Researcher: Which surface does this antibody Fv cover on its target, a bacterial N-acetyltransferase domain-containing protein? Numbering runs sequentially along each chain.

Target: MEVLLQCKPFQDFSPFELYDNLRLRSDVFVMEQNCVFLDLDNKDQFCHHVLLYQNGVLEASARIVPPGVSYAEASIGRVVTSKVVRGTGLGKQLMQASIDHCQKLFGPGPIKIGAQVYARKFYENLGFEQAGDVYDEDGIDHIHMIRR

Starting binder: VH: EVQLQQSGPELVQPGASVKISCKTSGYNFTYMFLHWVKQSHGKSLEWIGGIPILIGEASYKQSFKDKATLTVDKSSSTAYMELNSLTSEDSAVYYCATWSQRYWGQGTLVTVSA VL: DILLTQSPAILSVSPGERVSFSCRASQSINNDLHWFQQRINGSPRLLIEYEKFAASGIPSRFSGSGSGTDFTLTINSVESEDIADYYCQQSEIFRLTFGSGTKLEIK

Predicted structure:
């Protein structure tokens, strides 16, 4: 079982890597979760993308959003895992790598996310704390969380 | 250890323009999100606008849209704010600050002689 | 725009006393409320971020609380070095709004 984690800016994607990343997001958000929204929001171009490959297949990804793009704070979003790697601990590895790269890229400072409520404990175990009340986004309950 | 070093005080005449600099060090300028804040003599702080350096597009408080212009020079890691058509009401200390608001410049005093 | 109303304008207390600063928002701002100290001739200094979290290097006598629209900064036991103006500030995306400030004086 070979696991490869990469972090690269949008400009370093090959067309095939970009397509695979967007296909994975579509597969999870649209096909699996029935979430109808404009996933391609013109922020990907400013992001670094954290990519997790298992045996040469892209199975998880996240995007690292610079300060001033989604929030005043740095952020991690578009966190997806395929069914193949879900429940294996690889989602935590993806997020830890994303947090580490966030600090490497932007220095010390808070990370803010909009998390689905069902994932609160997962993010708490990574050092995030709930900030504010539950809010609705695209028909799904969310909370903002801050990692200091 | 981010540091923000602002240009020195300015004494200017009404109707003139002034350009204040904010030179940054200690971290990658490209990924900074810088804010500018006005503090009138003995009074509260007022947000002017901010610029996420990577995007390069400033946003402004409505009252400052025709007063201030935020620009950056990535090669020198320096942000600028230009204030135009100065009046005595523009006399203030002007600060630059980072997106986390943990790091502030020392302030630049602008005095518009009446 | 969000209005932050600070009260009172001036607090005058003796060393060692507990003091509280009030900040009210014109609408709910979740946890995007921060507190700053500004000593005379100094730049603002972040004390409390996100309602209740002390910034790095801030003495434990400073604490924050509140929710929704009503927020409080507390100094548990005031010291002479705490003479300053204190501001609340909210940080909705791409915008920063400050309160009018409360001046702390030590008798």
């Amino acid at each position: 079982m070979e696991v490869l984690l990469q972090c690269k800016p949008f400009q370093d994607f090959s067309p095939f890597e970009l397509y695979d990343n967007l296909r994975l997001r579509s597969d999870v958000f649209v096909m699996e979760q029935n979430c109808v929204f404009l996933d391609l929001d013109n922020k990907d171009q400013f992001c670094h993308h954290v990519l997790l490959y298992q045996n040469g297949v892209l199975e998880a990804s996240a995007r690292i959003v610079p300060p001033g793009v989604s929030y005043a704070e740095a952020s991690i979003g578009r966190v997806v895992t395929s069914k193949v790697v879900r429940g294996t601990g690889l989602g935590k590895q993806l997020m830890q790598a994303s947090i580490d790269h966030c600090q490497k890229l932007f220095g010390p400072g808070p990370i803010k996310i909009g998390a689905q409520v069902y994932a609160r404990k997962f993010y708490e175990n990574l050092g995030f704390e709930q900030a504010g009340d539950v809010y609705d986004e695209d028909g799904i309950d969310h909370i903002h969380m801050i990692r200091r | 250890e981010v540091q923000l070093q602002q240009s020195g005080p300015e004494l200017v005449q009404p109707g003139a323009s002034v350009k204040i600099s904010c030179k940054t060090s200690g971290y990658n300028f490209t990924y900074m999100f810088l804010h500018w804040v006005k503090q009138s003599h003995g009074k509260s702080l007022e947000w002017i606008g901010g610029i996420p350096i990577l995007i390069g597009e400033a946003s402004y408080k409505q009252s400052f849209k025709d007063k201030a212009t935020l620009t950056v020079d990535k090669s020198s890691s320096t942000a600028y704010m230009e204030l135009n058509s100065l009046t005595s009401e523009d006399s203030a200390v002007y600060y630059c600050a980072t997106w986390s608001q943990r790091y502030w410049g020392q302030g630049t005093l602008v005095t518009v002689s009446a | 725009d969000i209005l932050l109303t600070q009260s009172p304008a001036i607090l005058s207390v003796s060393p060692g006393e507990r003091v509280s600063f009030s900040c009210r928002a014109s609408q709910s701002i979740n946890n995007d409320l921060h507190w700053f100290q500004q000593r005379i001739n100094g730049s603002p200094r972040l004390l409390i971020e996100y309602e209740k979290f002390a910034a790095s290097g801030i003495p434990s006598r400073f604490s924050g609380s509140g929710s929704g629209t009503d927020f409080t900064l507390t100094i548990n036991s005031v010291e002479s070095e705490d003479i300053a103006d204190y501001y609340c500030q909210q940080s909705e995306i791409f915008r920063l709004t400050f309160g009018s400030g409360t001046k702390l004086e030590i008798k």

Modeller: It covers mostly loops rich in proline and glycine, with neighbouring helix and strand residues. Hydrophobic F46, F106 and I146 lie here, as do charged E73, K112 and R148. Residues marked VH or VL are the binder's; unmarked ones are the target's. Every structure and binding effect here is computed, with nothing measured.

Researcher: VH Y31 rests on F106, and VH I55 on F46 and V69. Which way does VH Y31W + VH I55M shift affinity?

Modeller: Sharply downward, by prediction. The candidate has no reliable pose. Tryptophan may be too bulky, or methionine too flexible.

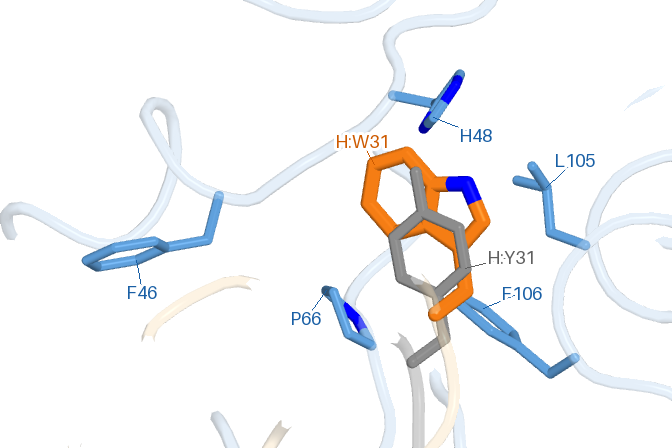
VH Y31W near F46 and F106, with old side chains gray, new ones orange and target residues blue. Each close-up shows one of several predicted models, with close polar atoms joined by dashes; the text follows the consensus of the predictions, so the two can differ.

Researcher: VH L54 touches F46 and P66, and VL N31 touches A131. Might VH L54I + VL N31K bind more poorly?

Modeller: No, it should bind better, and it becomes the parent. The isoleucine keeps both contacts, the lysine makes no lasting one, and VL F53 leaves E129. These contacts don't explain the gain.

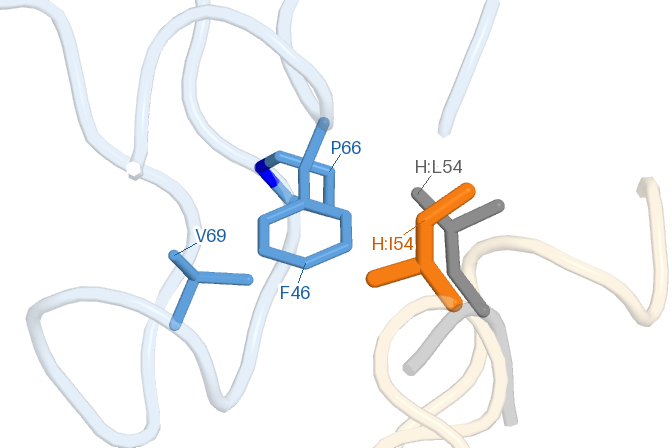
VH L54I beside F46, P66 and V69.

Researcher: VH I55 meets F46 and V69; VH W99 meets P67, A72, E73 and P110. VL D32 forms a salt bridge with K112 but sits near like-charged E73. Estimate the effect of VH I55F + VH W99E + VL D32L.

Modeller: It likely impairs binding severely, and its placement is uncertain. Glutamate could be repelled by E73, though the other edits may contribute.

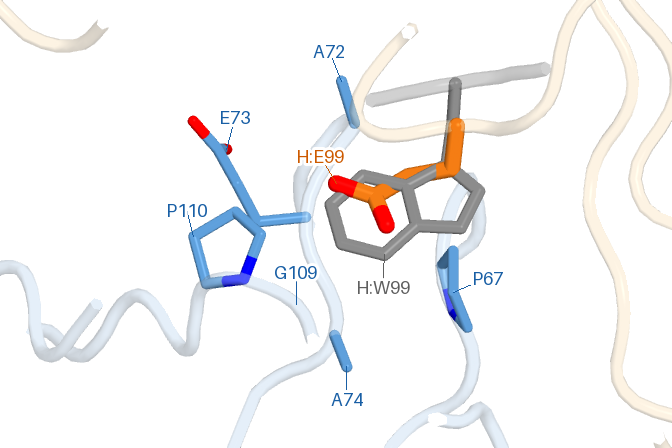
VH W99E with P67, A72, E73 and P110.

Researcher: VL N30 contacts G132, and VL F94 lies against G68, S70, Y71 and A72. Is VL N30S + VL F94N tolerated?

Modeller: Yes, with predicted affinity about unchanged, so the parent stays. The serine grazes G132 and the asparagine has no steady partner. VL I93 picks up G68 and S70, perhaps compensating for the lost ring.

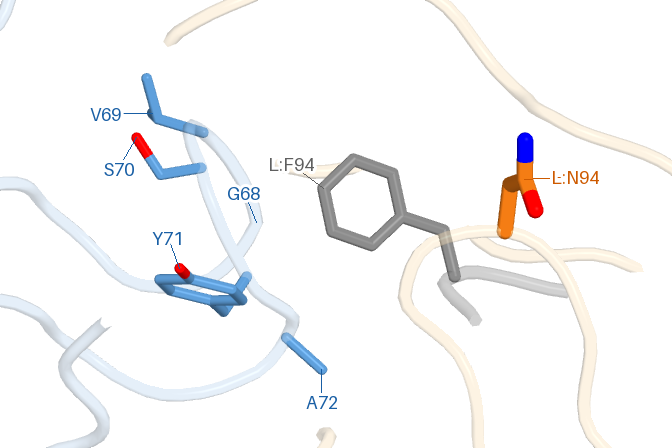
VL F94N beside the stretch from G68 to A72.

Researcher: VL Y50 hydrogen-bonds to E73 and presses on P110, I146 and R148. VL F53 touches R148, and VL N30 touches G132. What's the verdict on VL N30E + VL Y50A + VL F53M?

Modeller: Unfavourable, with much weaker predicted binding and no trustworthy pose. Alanine lacks both the ring and the hydroxyl, a plausible cause, though it isn't isolated.

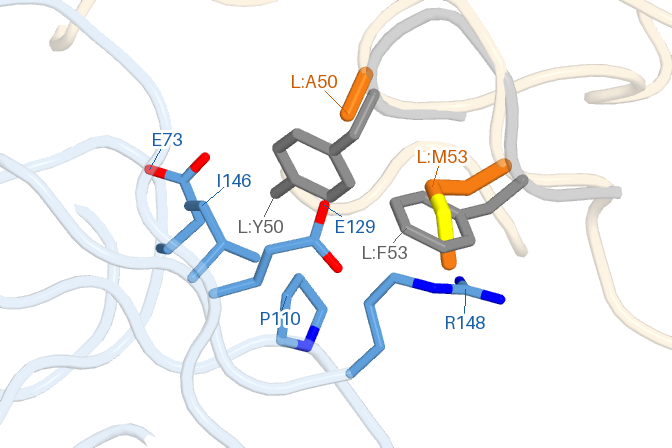
VL Y50A + VL F53M with E73, P110, I146 and R148.

Researcher: VH P52 sits on G68, and VL D32 still lies between K112 and E73. How does VH P52V + VL D32F affect recognition?

Modeller: Predicted recognition improves, making this the parent. The valine stays on G68, while the phenylalanine packs against K112, A131 and I146. Nonpolar packing and less repulsion from E73 may outweigh the lost salt bridge, although the valine could share the credit.

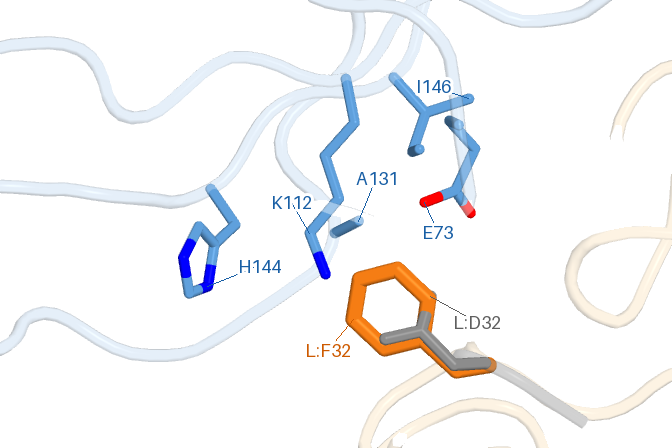
VL D32F among E73, K112, A131 and I146.

Researcher: VH S100 only brushes P108, G109 and P110, and VL A54 hydrogen-bonds to R148 through backbone. Predict the direction for VH S100T + VL A54P.

Modeller: Neither; affinity is likely unchanged, and the parent stands. Threonine settles on P110 without evident benefit. Proline keeps the hydrogen bond, presumably because that bond doesn't need the side chain.

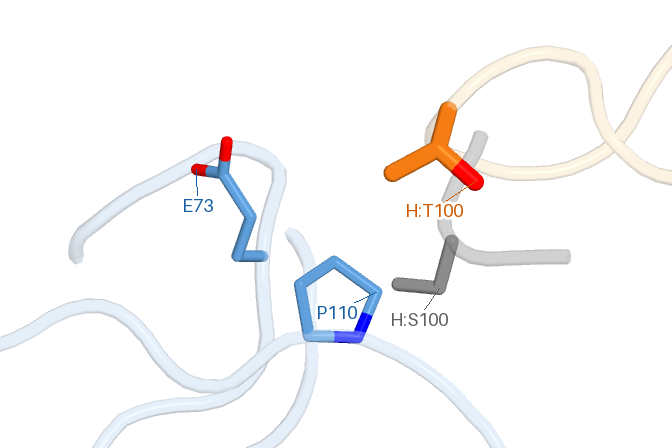
VH S100T near E73 and P110.

Researcher: VH Y31 now touches H48, P66 and F106, while VL Y50 holds E73, P110, I146 and R148. Might VH Y31R + VL Y50L bind more poorly?

Modeller: Yes, far poorer binding is expected. Arginine retains only F106, and leucine only I146, with no hydrogen bond to E73. Each tyrosine's broad ring seems to span partners that its replacement can't.

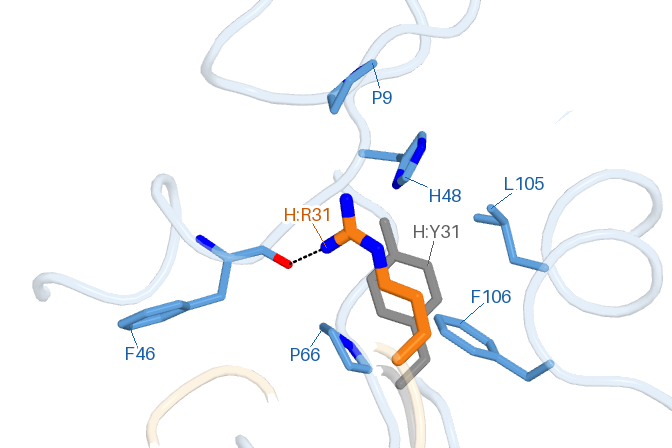
VH Y31R with H48, P66 and F106.

Researcher: VH Y31 has those same partners, VH F33 covers P67, G68 and A72, and VL F32 meets K112, A131 and I146. Your estimate for VH Y31R + VH F33I + VL F32Y?

Modeller: It likely impairs binding badly, and no convincing pose emerges. Losing both VH rings may strip too much packing; the added VL hydroxyl can't be judged separately.

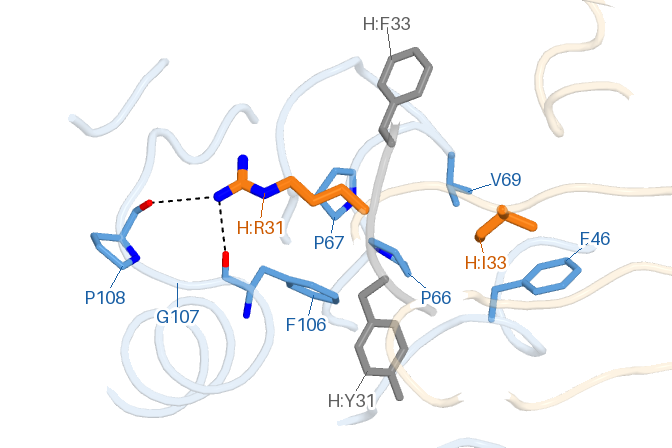
VH Y31R + VH F33I near P66, P67 and F106.

Researcher: VH V52 contacts G68, and VL F32 lies against K112, A131 and I146. Is VH V52I + VL F32R tolerated?

Modeller: No, much of the predicted affinity is lost, and the pose is unresolved. Arginine would put positive charge beside K112, and isoleucine might crowd G68.

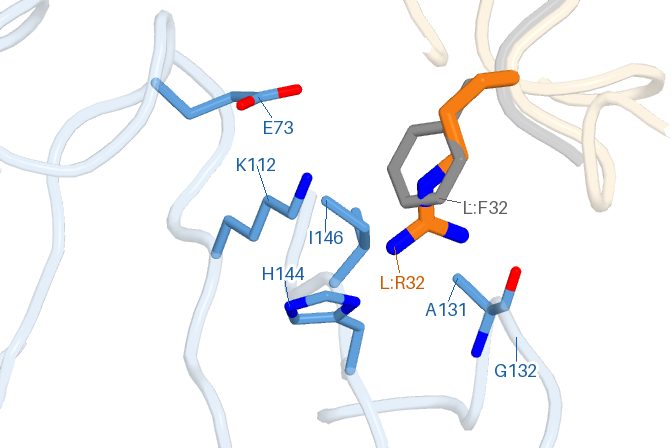
VL F32R with E73, K112, A131 and I146.

Researcher: VH F33 covers P67, G68 and A72. VH W99 now leans on A72 and hydrogen-bonds to its backbone, and VH S100 skims P108 through P110. What's the verdict on VH F33Y + VH W99G + VH S100T?

Modeller: Favourable: modelled binding improves, and this becomes the parent. Tyrosine keeps the ring's contacts, glycine hardly reaches A72, and threonine packs on E73 and P110. VH R102 gains G109 and P110. Removing tryptophan without adding charge may let this loop settle closer. The threonine brought no gain in its earlier pairing, so it may depend on these neighbours.

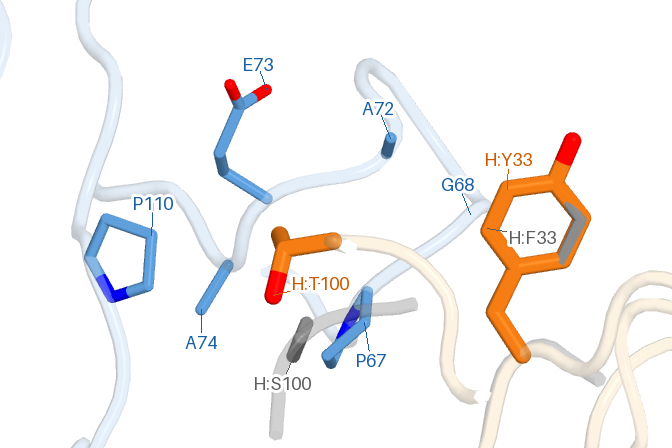
VH F33Y + VH S100T with P67, G68, A72, E73 and P110.

Researcher: VH Y27 lies along F106, G107 and P108. VL K31 now touches A131, with a hydrogen bond between their backbones, and VL Y50 holds E73, P110, I146 and R148. How does VH Y27I + VL K31W + VL Y50N affect recognition?

Modeller: It is predicted to suffer greatly, with no dependable pose. Every replacement of VL Y50 so far accompanies a large drop, suggesting that tyrosine matters, though other edits always come along.

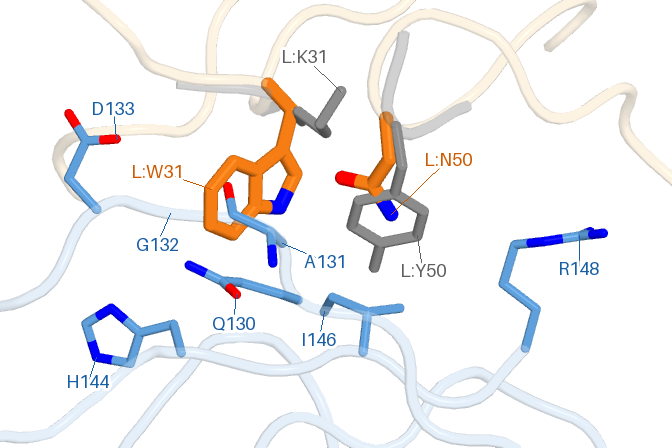
VL Y50N + VL K31W near A131, I146 and R148.

Researcher: VL E51 has no stable target contact, and VL A54 now just grazes R148. Which way does VL E51V + VL A54P move affinity?

Modeller: Neither way appreciably, by prediction, so the parent remains. Valine also stays clear of the target, while proline makes a backbone hydrogen bond to R148. These side chains probably contribute little.

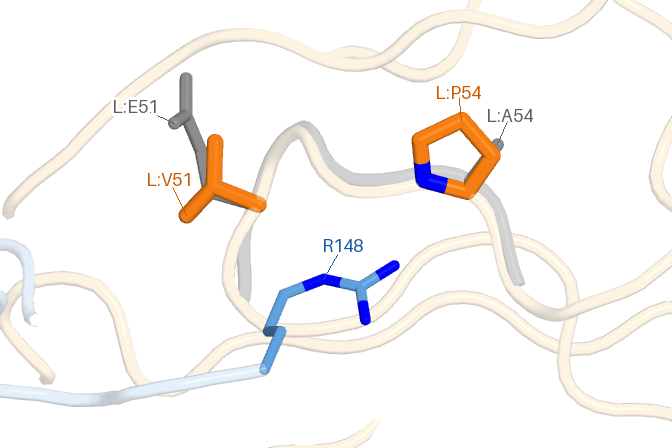
VL A54P + VL E51V with R148.

Researcher: Neither VL I29 nor VL S91 touches the target consistently. Might VL I29V + VL S91G bind more poorly?

Modeller: Yes, much poorer binding is expected. Neither new residue engages the target, yet VH Y27 trades G107 and P108 for a hydrogen bond to the F106 backbone, and VH T100 swaps P110 for A72. The original residues may support the loops and so help position the whole Fv.

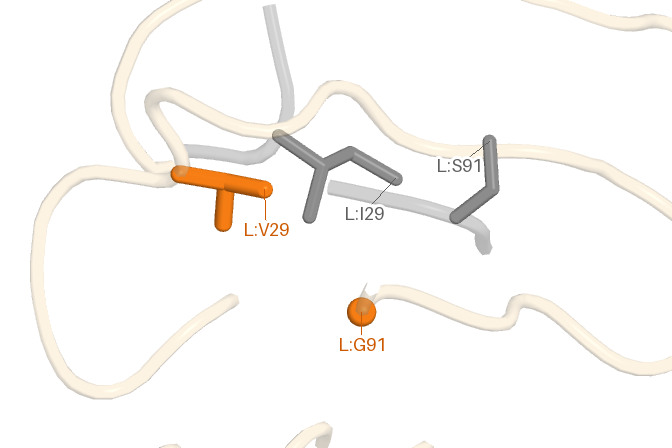
VL I29V + VL S91G, with no target residue close enough to draw.

Researcher: VH Y33 covers P67, G68 and A72, and VH I54 touches F46. Estimate the effect of VH Y33R + VH I54V.

Modeller: It likely impairs binding heavily, leaving no credible pose. Charged arginine probably suits this nonpolar loop less than a ring does, and valine may fall short of F46.

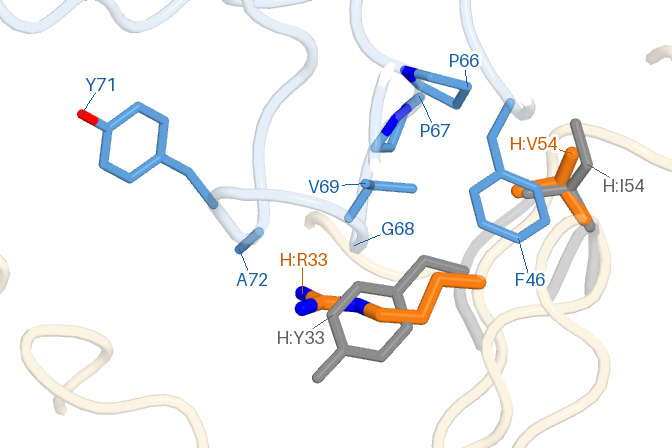
VH Y33R + VH I54V with F46, P67, G68 and A72.

Researcher: Which design comes out best overall?

Modeller: The current parent, carrying VH F33Y + VH P52V + VH L54I + VH W99G + VH S100T + VL N31K + VL D32F. It is predicted to bind far better than the start, with a confidently modelled interface.

Its sequence is: VH: EVQLQQSGPELVQPGASVKISCKTSGYNFTYMYLHWVKQSHGKSLEWIGGIVIIIGEASYKQSFKDKATLTVDKSSSTAYMELNSLTSEDSAVYYCATGTQRYWGQGTLVTVSA VL: DILLTQSPAILSVSPGERVSFSCRASQSINKFLHWFQQRINGSPRLLIEYEKFAASGIPSRFSGSGSGTDFTLTINSVESEDIADYYCQQSEIFRLTFGSGTKLEIK

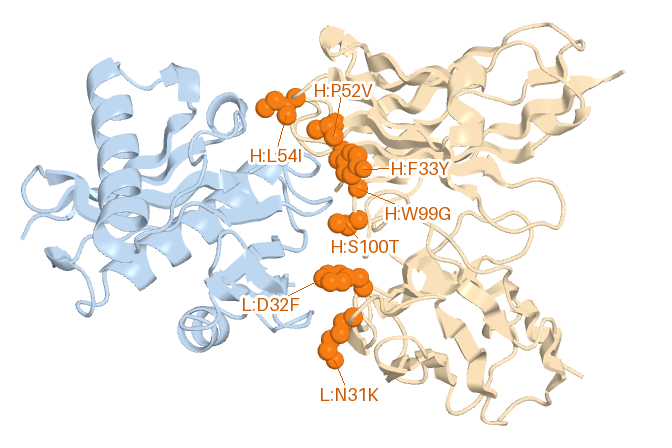
The final complex, with the target pale blue, the binder pale orange and side chains differing from the start as orange spheres.

Researcher: What does this target want from a binder?

Modeller: The predictions favour aromatic rings on its loops and hydrophobic patches: VH Y27 and VH Y31 around F106, VH Y33 over P67 and G68, and VL F32 against K112 and I146. VL Y50 supplies both a ring and a hydrogen bond to E73, while VL E49 and VL F53 meet R148. Branched nonpolar side chains suit VH V52 on G68, and VH I54 and VH I55 on F46. Small VH G99 and VH T100 accompany a closer approach to P110.

They disfavour arginine at VH 31, VH 33 or VL 32, glutamate at VH 99, replacing VL Y50, and trimming VL I29 and VL S91 together. Since the edits come in groups, each single-position preference remains an inference.